User: The target is the cyanobacterial ATP-dependent Clp protease adapter protein ClpS.

Target sequence: MSVETLEKRSVVRKPAPRYRVLLHNDDFNTMEYVVQVLIQTVAGMTQPQAVSIMMEAHTNGMALVITCAQEHAEFYCETLKNHGLSSTIEPDE

Starting minibinder: MSAEEVLKLLERLAQSDDEDVRRFARLLIRLYRRNASEPGVEEELIEMYDIFKEKFEEALANQ

Predicted starting complex, target first:
Amino acid sequence: MSVETLEKRSVVRKPAPRYRVLLHNDDFNTMEYVVQVLIQTVAGMTQPQAVSIMMEAHTNGMALVITCAQEHAEFYCETLKNHGLSSTIEPDE
Amino acid sequence: MSAEEVLKLLERLAQSDDEDVRRFARLLIRLYRRNASEPGVEEELIEMYDIFKEKFEEALANQ
């Protein structure tokens, strides 16, 4: 076994996979409700951030909510859907 | 601009013929009033107004 091979490769870090959580436009729920659900669901989400995300989804059809590790992205997406919002995830590539 | 000045503009914008401008203005008024006793609510109102600033300025100029 080559110690040089292990040493050379020990500094190469494998980045954790990241996923984008997307909110899609929603004609059923009020804007205030969408804002409230975003704040409740995403840790550290502020009211101005939630308003900005809601506006972007309304205006452009879709908005980025957060980029995070896959398990968190799946949790956020399912939680948003359980509250009646339209959400998907996709790899951050 | 102060939060009082922003709120007065939002009250005018809440009567806009543009549906999105009207809905956004009414949303910001409701969020401000809901959180009126919270620290930082005035700064947040101003920040949220700035998110919509381009649409709001267009609407005010057309009145």

All structures and mutation effects here are inferred from computational predictions, not measured.

What do the binder mutations R23T, L28V and E44N do in the first round?

Advisor: The variant is predicted to bind more weakly, so the starting design stays the parent. Binder Asn44 still rests against target Pro48 but lacks the glutamate's hydrogen bond to target Gln47. Binder Thr23 keeps contact with target Met31, while Val28 loses a marginal contact. Elsewhere, binder Asp20 loses its hydrogen bond to target His58, and binder Arg34 gains one to target Gln36. No single mutation can be blamed.

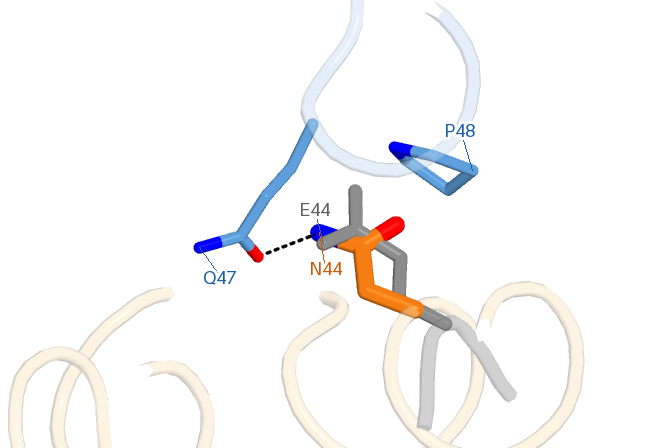
E44N beside target Gln47 and Pro48, with the old side chain gray, the new one orange and target residues blue. Throughout, dashed lines are the polar contacts of just the one model drawn; the discussion ignores those that don't recur across predictions.

User: What about L31F?

Advisor: That is a large predicted loss. In the parent, Leu31 on the binder's second helix lies against target Gln47. The variant cannot be placed reliably on the target, though one possibility is that a rigid aromatic ring fits poorly in the leucine's space.

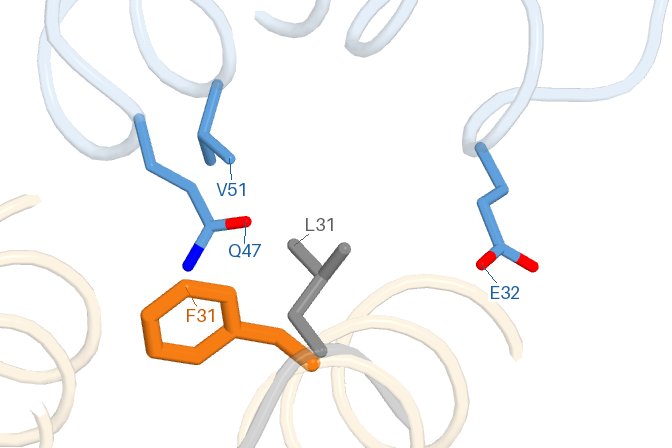
L31F laid onto the parent's pose, near target Glu32, Gln47 and Val51.

User: And L31G with E44D?

Advisor: The pair is predicted to bind far more weakly, with no dependable bound structure. Glycine removes the side chain that met target Gln47 and tends to destabilize helices, while aspartate shortens the one that hydrogen-bonded to it. Either could contribute.

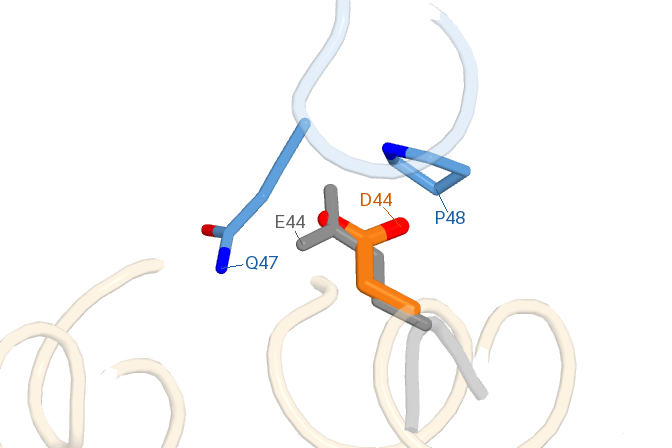
E44D beside target Gln47 and Pro48.

User: How does E58R fare?

Advisor: It is predicted to bind more tightly and becomes the parent. Position 58 is on the binder's third helix, where neither glutamate nor arginine touches the target consistently. The mutation reverses a charge, but the contacts do not explain the gain.

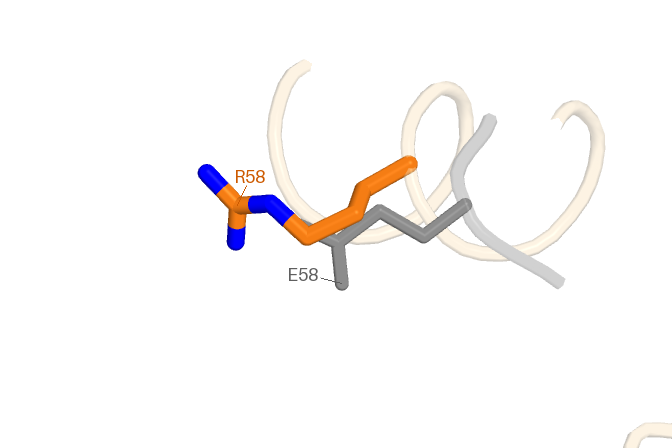
E58R, with no target residue near enough to draw.

User: What happens with R23M, R34Y and I51F?

Advisor: Predicted binding is much weaker. Binder Tyr34 gives up the arginine's salt bridge to target Glu32, and binder Met23 only grazes target Met31 and His58. Binder Phe51 meets target Pro48 and Ser52 as isoleucine did, but nearby contacts shift, with binder Asn35 and Met48 losing their interactions with target Gln47. Both the lost charges and the repacking may matter.

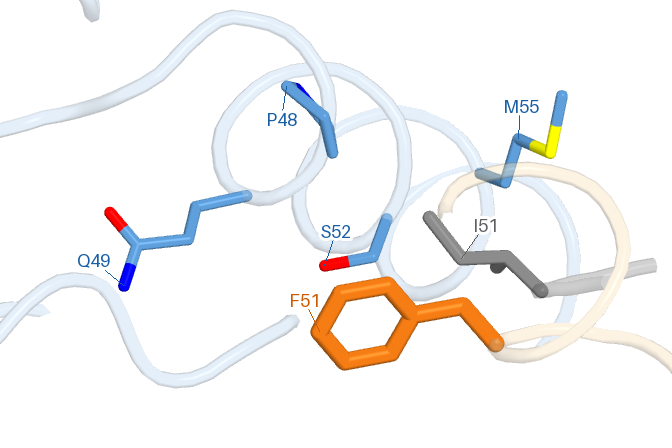
I51F among target Pro48, Gln49, Ser52 and Met55.

User: What do F24M and I51P give?

Advisor: They give a large predicted loss. Binder Phe24 spans target Met31, Met55 and His58, whereas its replacement reaches only Met55. Binder Pro51 drops the contacts with target Pro48 and Ser52. Proline also cannot donate a backbone hydrogen bond, so it may distort the third helix.

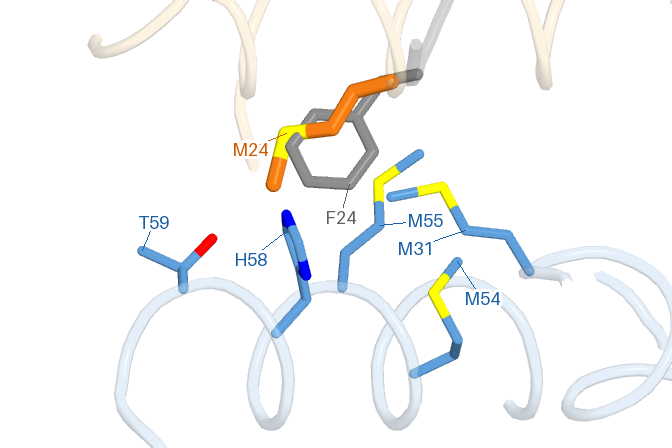
F24M near target Met31, Met55 and His58.

User: And L31F on the parent carrying E58R?

Advisor: Again it is predicted to bind far more weakly. No credible complex emerges once the leucine against target Gln47 is replaced, which supports the idea that the ring fits badly there.

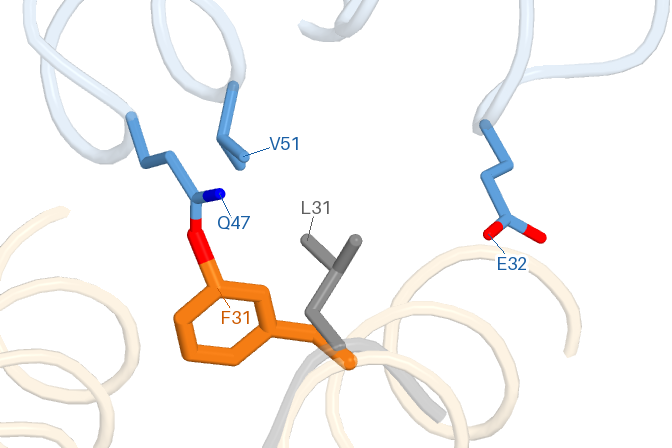
L31F near target Glu32, Gln47 and Val51.

User: What does F24L do alone?

Advisor: On this parent, it brings a large predicted loss. Leucine is hydrophobic but smaller than the ring that covered target Met31, Met55 and His58. Reduced coverage might matter in this setting, although the variant's placement is too uncertain to tell.

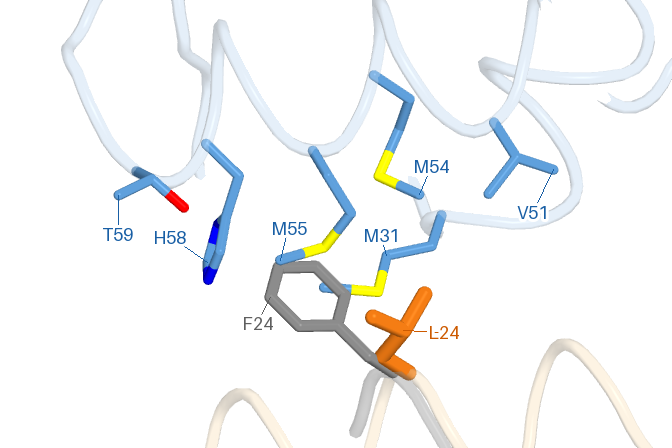
F24L among target residues including Met31, Met55 and His58.

User: How about R30H with E44M?

Advisor: Modelled binding falls sharply, and the new contacts cannot be read with confidence. Histidine is shorter than the arginine beside target Glu32 and mostly uncharged, while methionine cannot replace the glutamate's hydrogen bond to target Gln47. Their effects are not separable here.

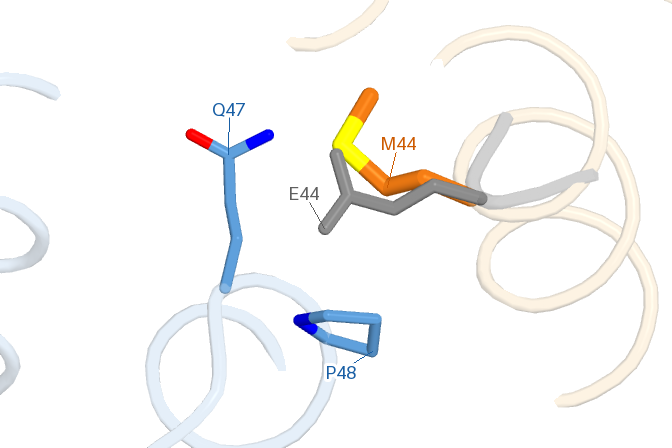
E44M laid onto the parent's pose, beside target Gln47 and Pro48.

User: What comes of L27V, L31I and I51Q?

Advisor: This variant is predicted to bind much more weakly. Binder Val27 keeps target Met31 but loses Glu32, binder Ile31 still meets target Gln47, and binder Gln51 hydrogen-bonds to target Ser52. Meanwhile, binder Glu44 and Met48 lose their hold on target Gln47, and binder Phe52 leaves target Val51. Valine and isoleucine branch close to the backbone and favor helices less than leucine, which may help outweigh the new bond.

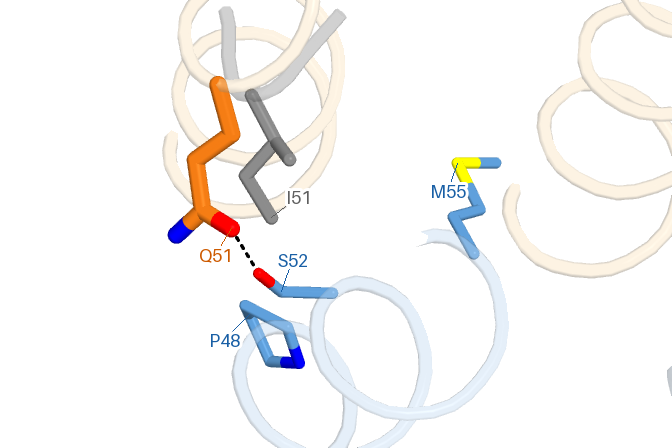
I51Q beside target Pro48, Ser52 and Met55.

User: What is the effect of F24M with L27M?

Advisor: The result is a large predicted loss, without a trustworthy bound structure. In the parent, these neighbors on the binder's second helix both lie against target Met31, with Phe24 also covering target Met55 and His58, and Leu27 reaching target Glu32. Two flexible methionines keep the patch hydrophobic but may define its shape less well.

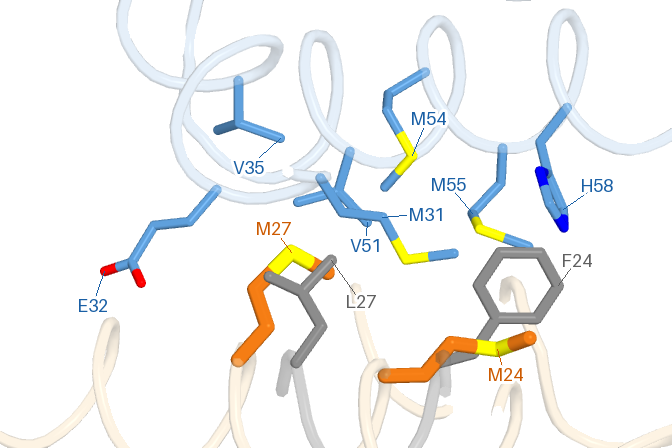
L27M and F24M near target Met31, Glu32, Met55 and His58.

User: And L9R, E44D and I51N?

Advisor: Together they are a predicted gain, and all three pass into the new parent. Position 9, on the binder's first helix, has no stable target contact before or after. Binder Asp44 keeps target Pro48 but loses the hydrogen bond to Gln47, and binder Asn51 only brushes target Pro48 and Ser52. Binder Leu28 picks up target Met55, while binder Met48 and Phe52 lose target Gln47 and Val51, respectively. These mostly diminished contacts do not account for the gain.

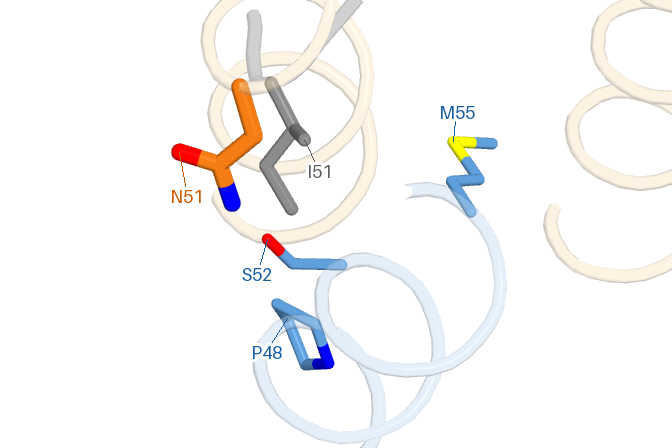
I51N beside target Pro48, Ser52 and Met55.

User: How do F24H, L28F and N35T compare with that parent?

Advisor: The variant is predicted to bind far more weakly, and its position on the target is unclear. Histidine brings polarity to a site facing target Met31 and Met55, phenylalanine adds bulk where binder Leu28 meets Met55, and threonine replaces an asparagine that only just reaches target Gln47. A disturbed hydrophobic patch is a plausible cause.

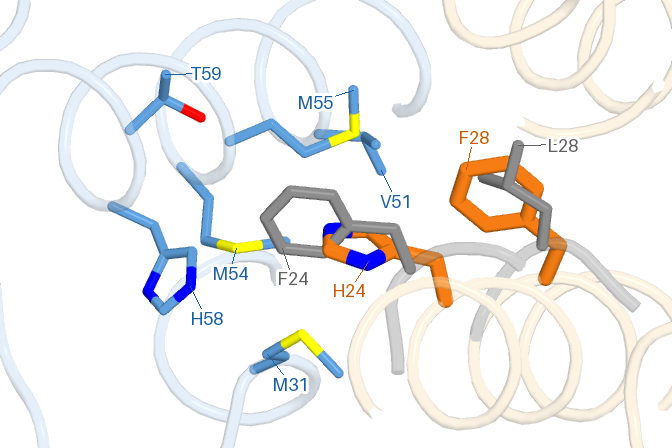
F24H and L28F near target Met31, Val51, Met55 and His58.

User: What about R30N, D44F and E47Q?

Advisor: They amount to a large predicted loss, with no reliable complex to inspect. Asparagine cannot maintain the salt bridge from binder Arg30 to target Glu32. The other two mutations neutralize acidic binder residues lying against target Pro48, and one adds a bulky ring. Any of these could be responsible.

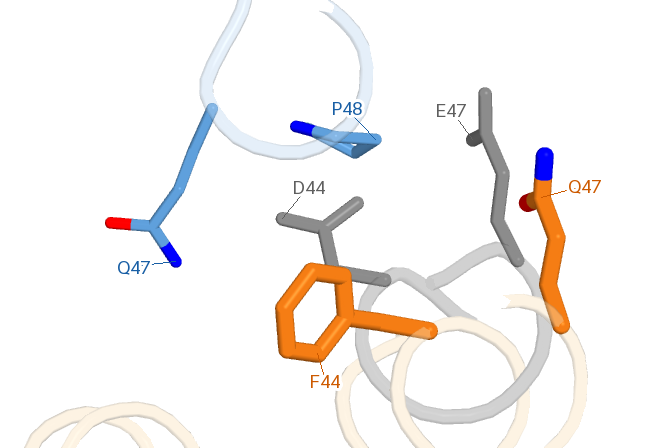
D44F and E47Q beside target Gln47 and Pro48.

User: What follows from L27W, D44A and F52L?

Advisor: Binding is predicted to be much weaker, and the bound arrangement is uncertain. Tryptophan may be too large for the leucine's place against target Met31 and Glu32. Alanine and leucine also shrink the side chains that meet target Pro48 and Met55, so both crowding and lost packing are possible.

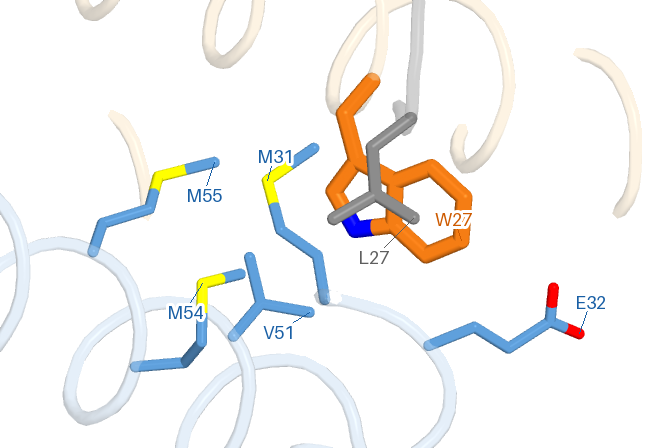
L27W among target Met31, Glu32, Val51, Met54 and Met55.

User: And L27F with F52M?

Advisor: Predicted binding is essentially unchanged, so the parent stays. Binder Phe27 keeps target Met31 and Glu32 and also reaches Val35, Val51 and Met54. Binder Met52 meets target Met55 as phenylalanine does. There seems to be room for a ring at position 27 in this pairing, but the wider contact brings no net benefit. The mutations could each be neutral or could offset one another.

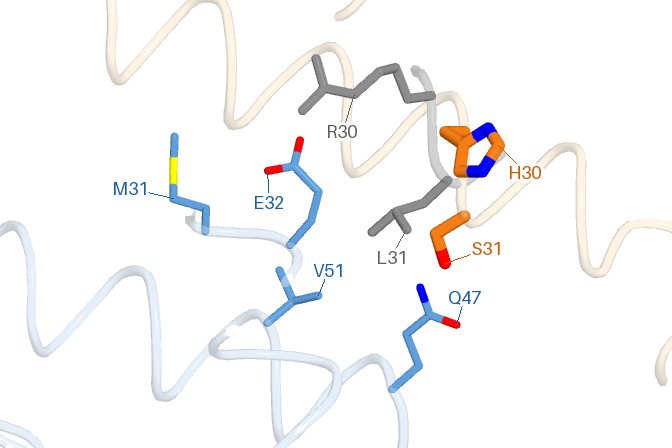
L31S and R30H, a separate variant, near target Met31, Glu32, Gln47 and Val51.

User: How do R30H and L31S fare on the same parent?

Advisor: That pair is a large predicted loss. Binder His30 has no lasting target contact in place of the salt bridge to target Glu32, and binder Arg34 loses its own bridge to that glutamate. Binder Ser31 trades the leucine's packing against target Gln47 for a hydrogen bond, which apparently cannot make up for the missing charge pairs and hydrophobic bulk.

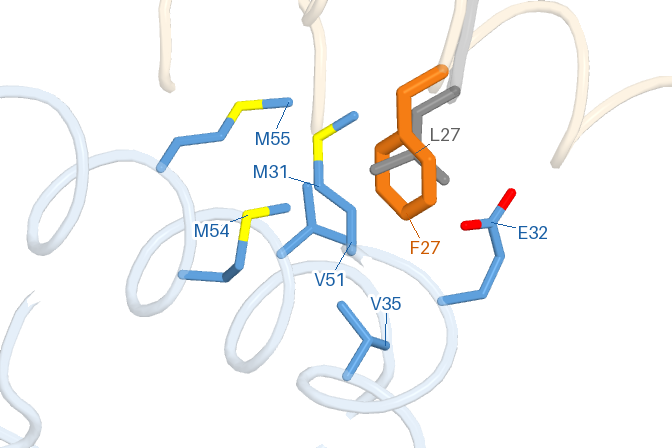
L27F, from the preceding variant, among target Met31, Glu32, Val35, Val51, Met54 and Met55.

User: What does F24L do together with N35R?

Advisor: This variant is predicted to bind more tightly, and both mutations enter the parent. Binder Arg35 hydrogen-bonds to target Gln47, which the shorter asparagine only skims. Binder Leu24 keeps target Met55 but gives up Met31 and His58. Elsewhere, binder Leu28 moves from target Met55 to Val51, binder Met48 regains target Gln47, and binder Asn51 hydrogen-bonds to target Ser52, while binder Asp20 loses packing against target His58. Since F24L alone is a large predicted loss on an earlier parent, its effect seems to depend on its surroundings, through Arg35, the mutations adopted in between, or both.

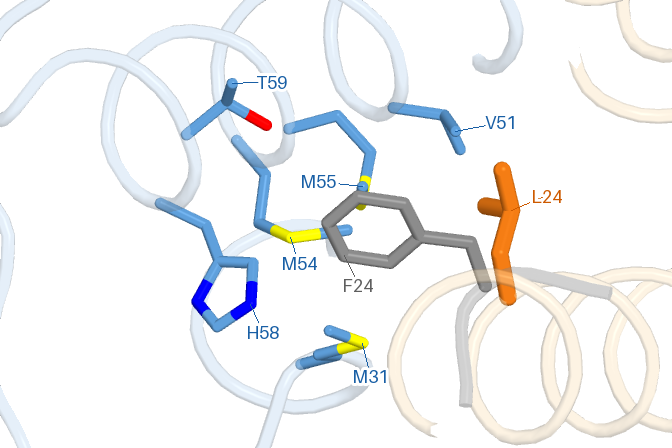
F24L near target Met31, Val51, Met55 and His58.

User: And R34Q?

Advisor: It makes no appreciable difference to predicted binding and is not kept. Binder Gln34 replaces the salt bridge to target Glu32 with a hydrogen bond, suggesting that a neutral polar partner can suffice here.

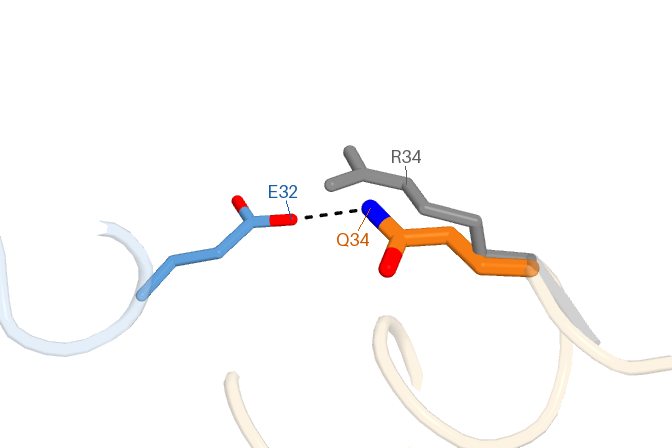
R34Q beside target Glu32.

User: Which design comes out best, and what does this target want from a binder?

Advisor: The best carries L9R, F24L, N35R, E44D, I51N and E58R, and is predicted to bind far more tightly than the starting design.

Its sequence is: MSAEEVLKRLERLAQSDDEDVRRLARLLIRLYRRRASEPGVEEDLIEMYDNFKEKFERALANQ

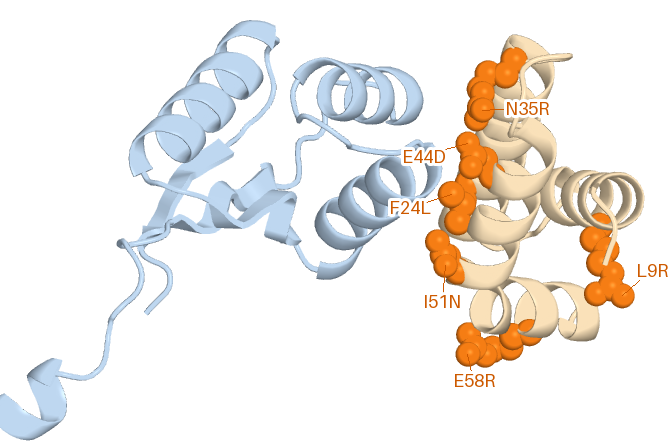
The whole final complex, with the target pale blue, the binder pale orange and side chains that differ from the start as orange spheres.

The predictions favor a hydrophobic center on the binder's second and third helices. Binder Leu24, Leu27, Leu28, Met48 and Phe52 together cover target Met31, Pro48, Val51 and Met55, while binder Leu31 lies against target Gln47. Leucine is the safest choice at position 31, where phenylalanine alone is a large predicted loss. Position 24 takes phenylalanine or leucine, depending on the rest of the sequence.

Around that center, they favor polar side chains that reach their partners. Binder Arg30 and Arg34 pair with target Glu32, though glutamine also serves at 34. Binder Arg35, Asn51 and Asp20 hydrogen-bond to target Gln47, Ser52 and His58, respectively. Binder Arg23 rests on target Met31, and the acidic binder residues Asp44 and Glu47 on target Pro48.

The predictions discourage removing binder Arg30, putting glycine or proline into the contacting helices, and placing tryptophan at position 27, although each of those changes is seen only alongside other mutations.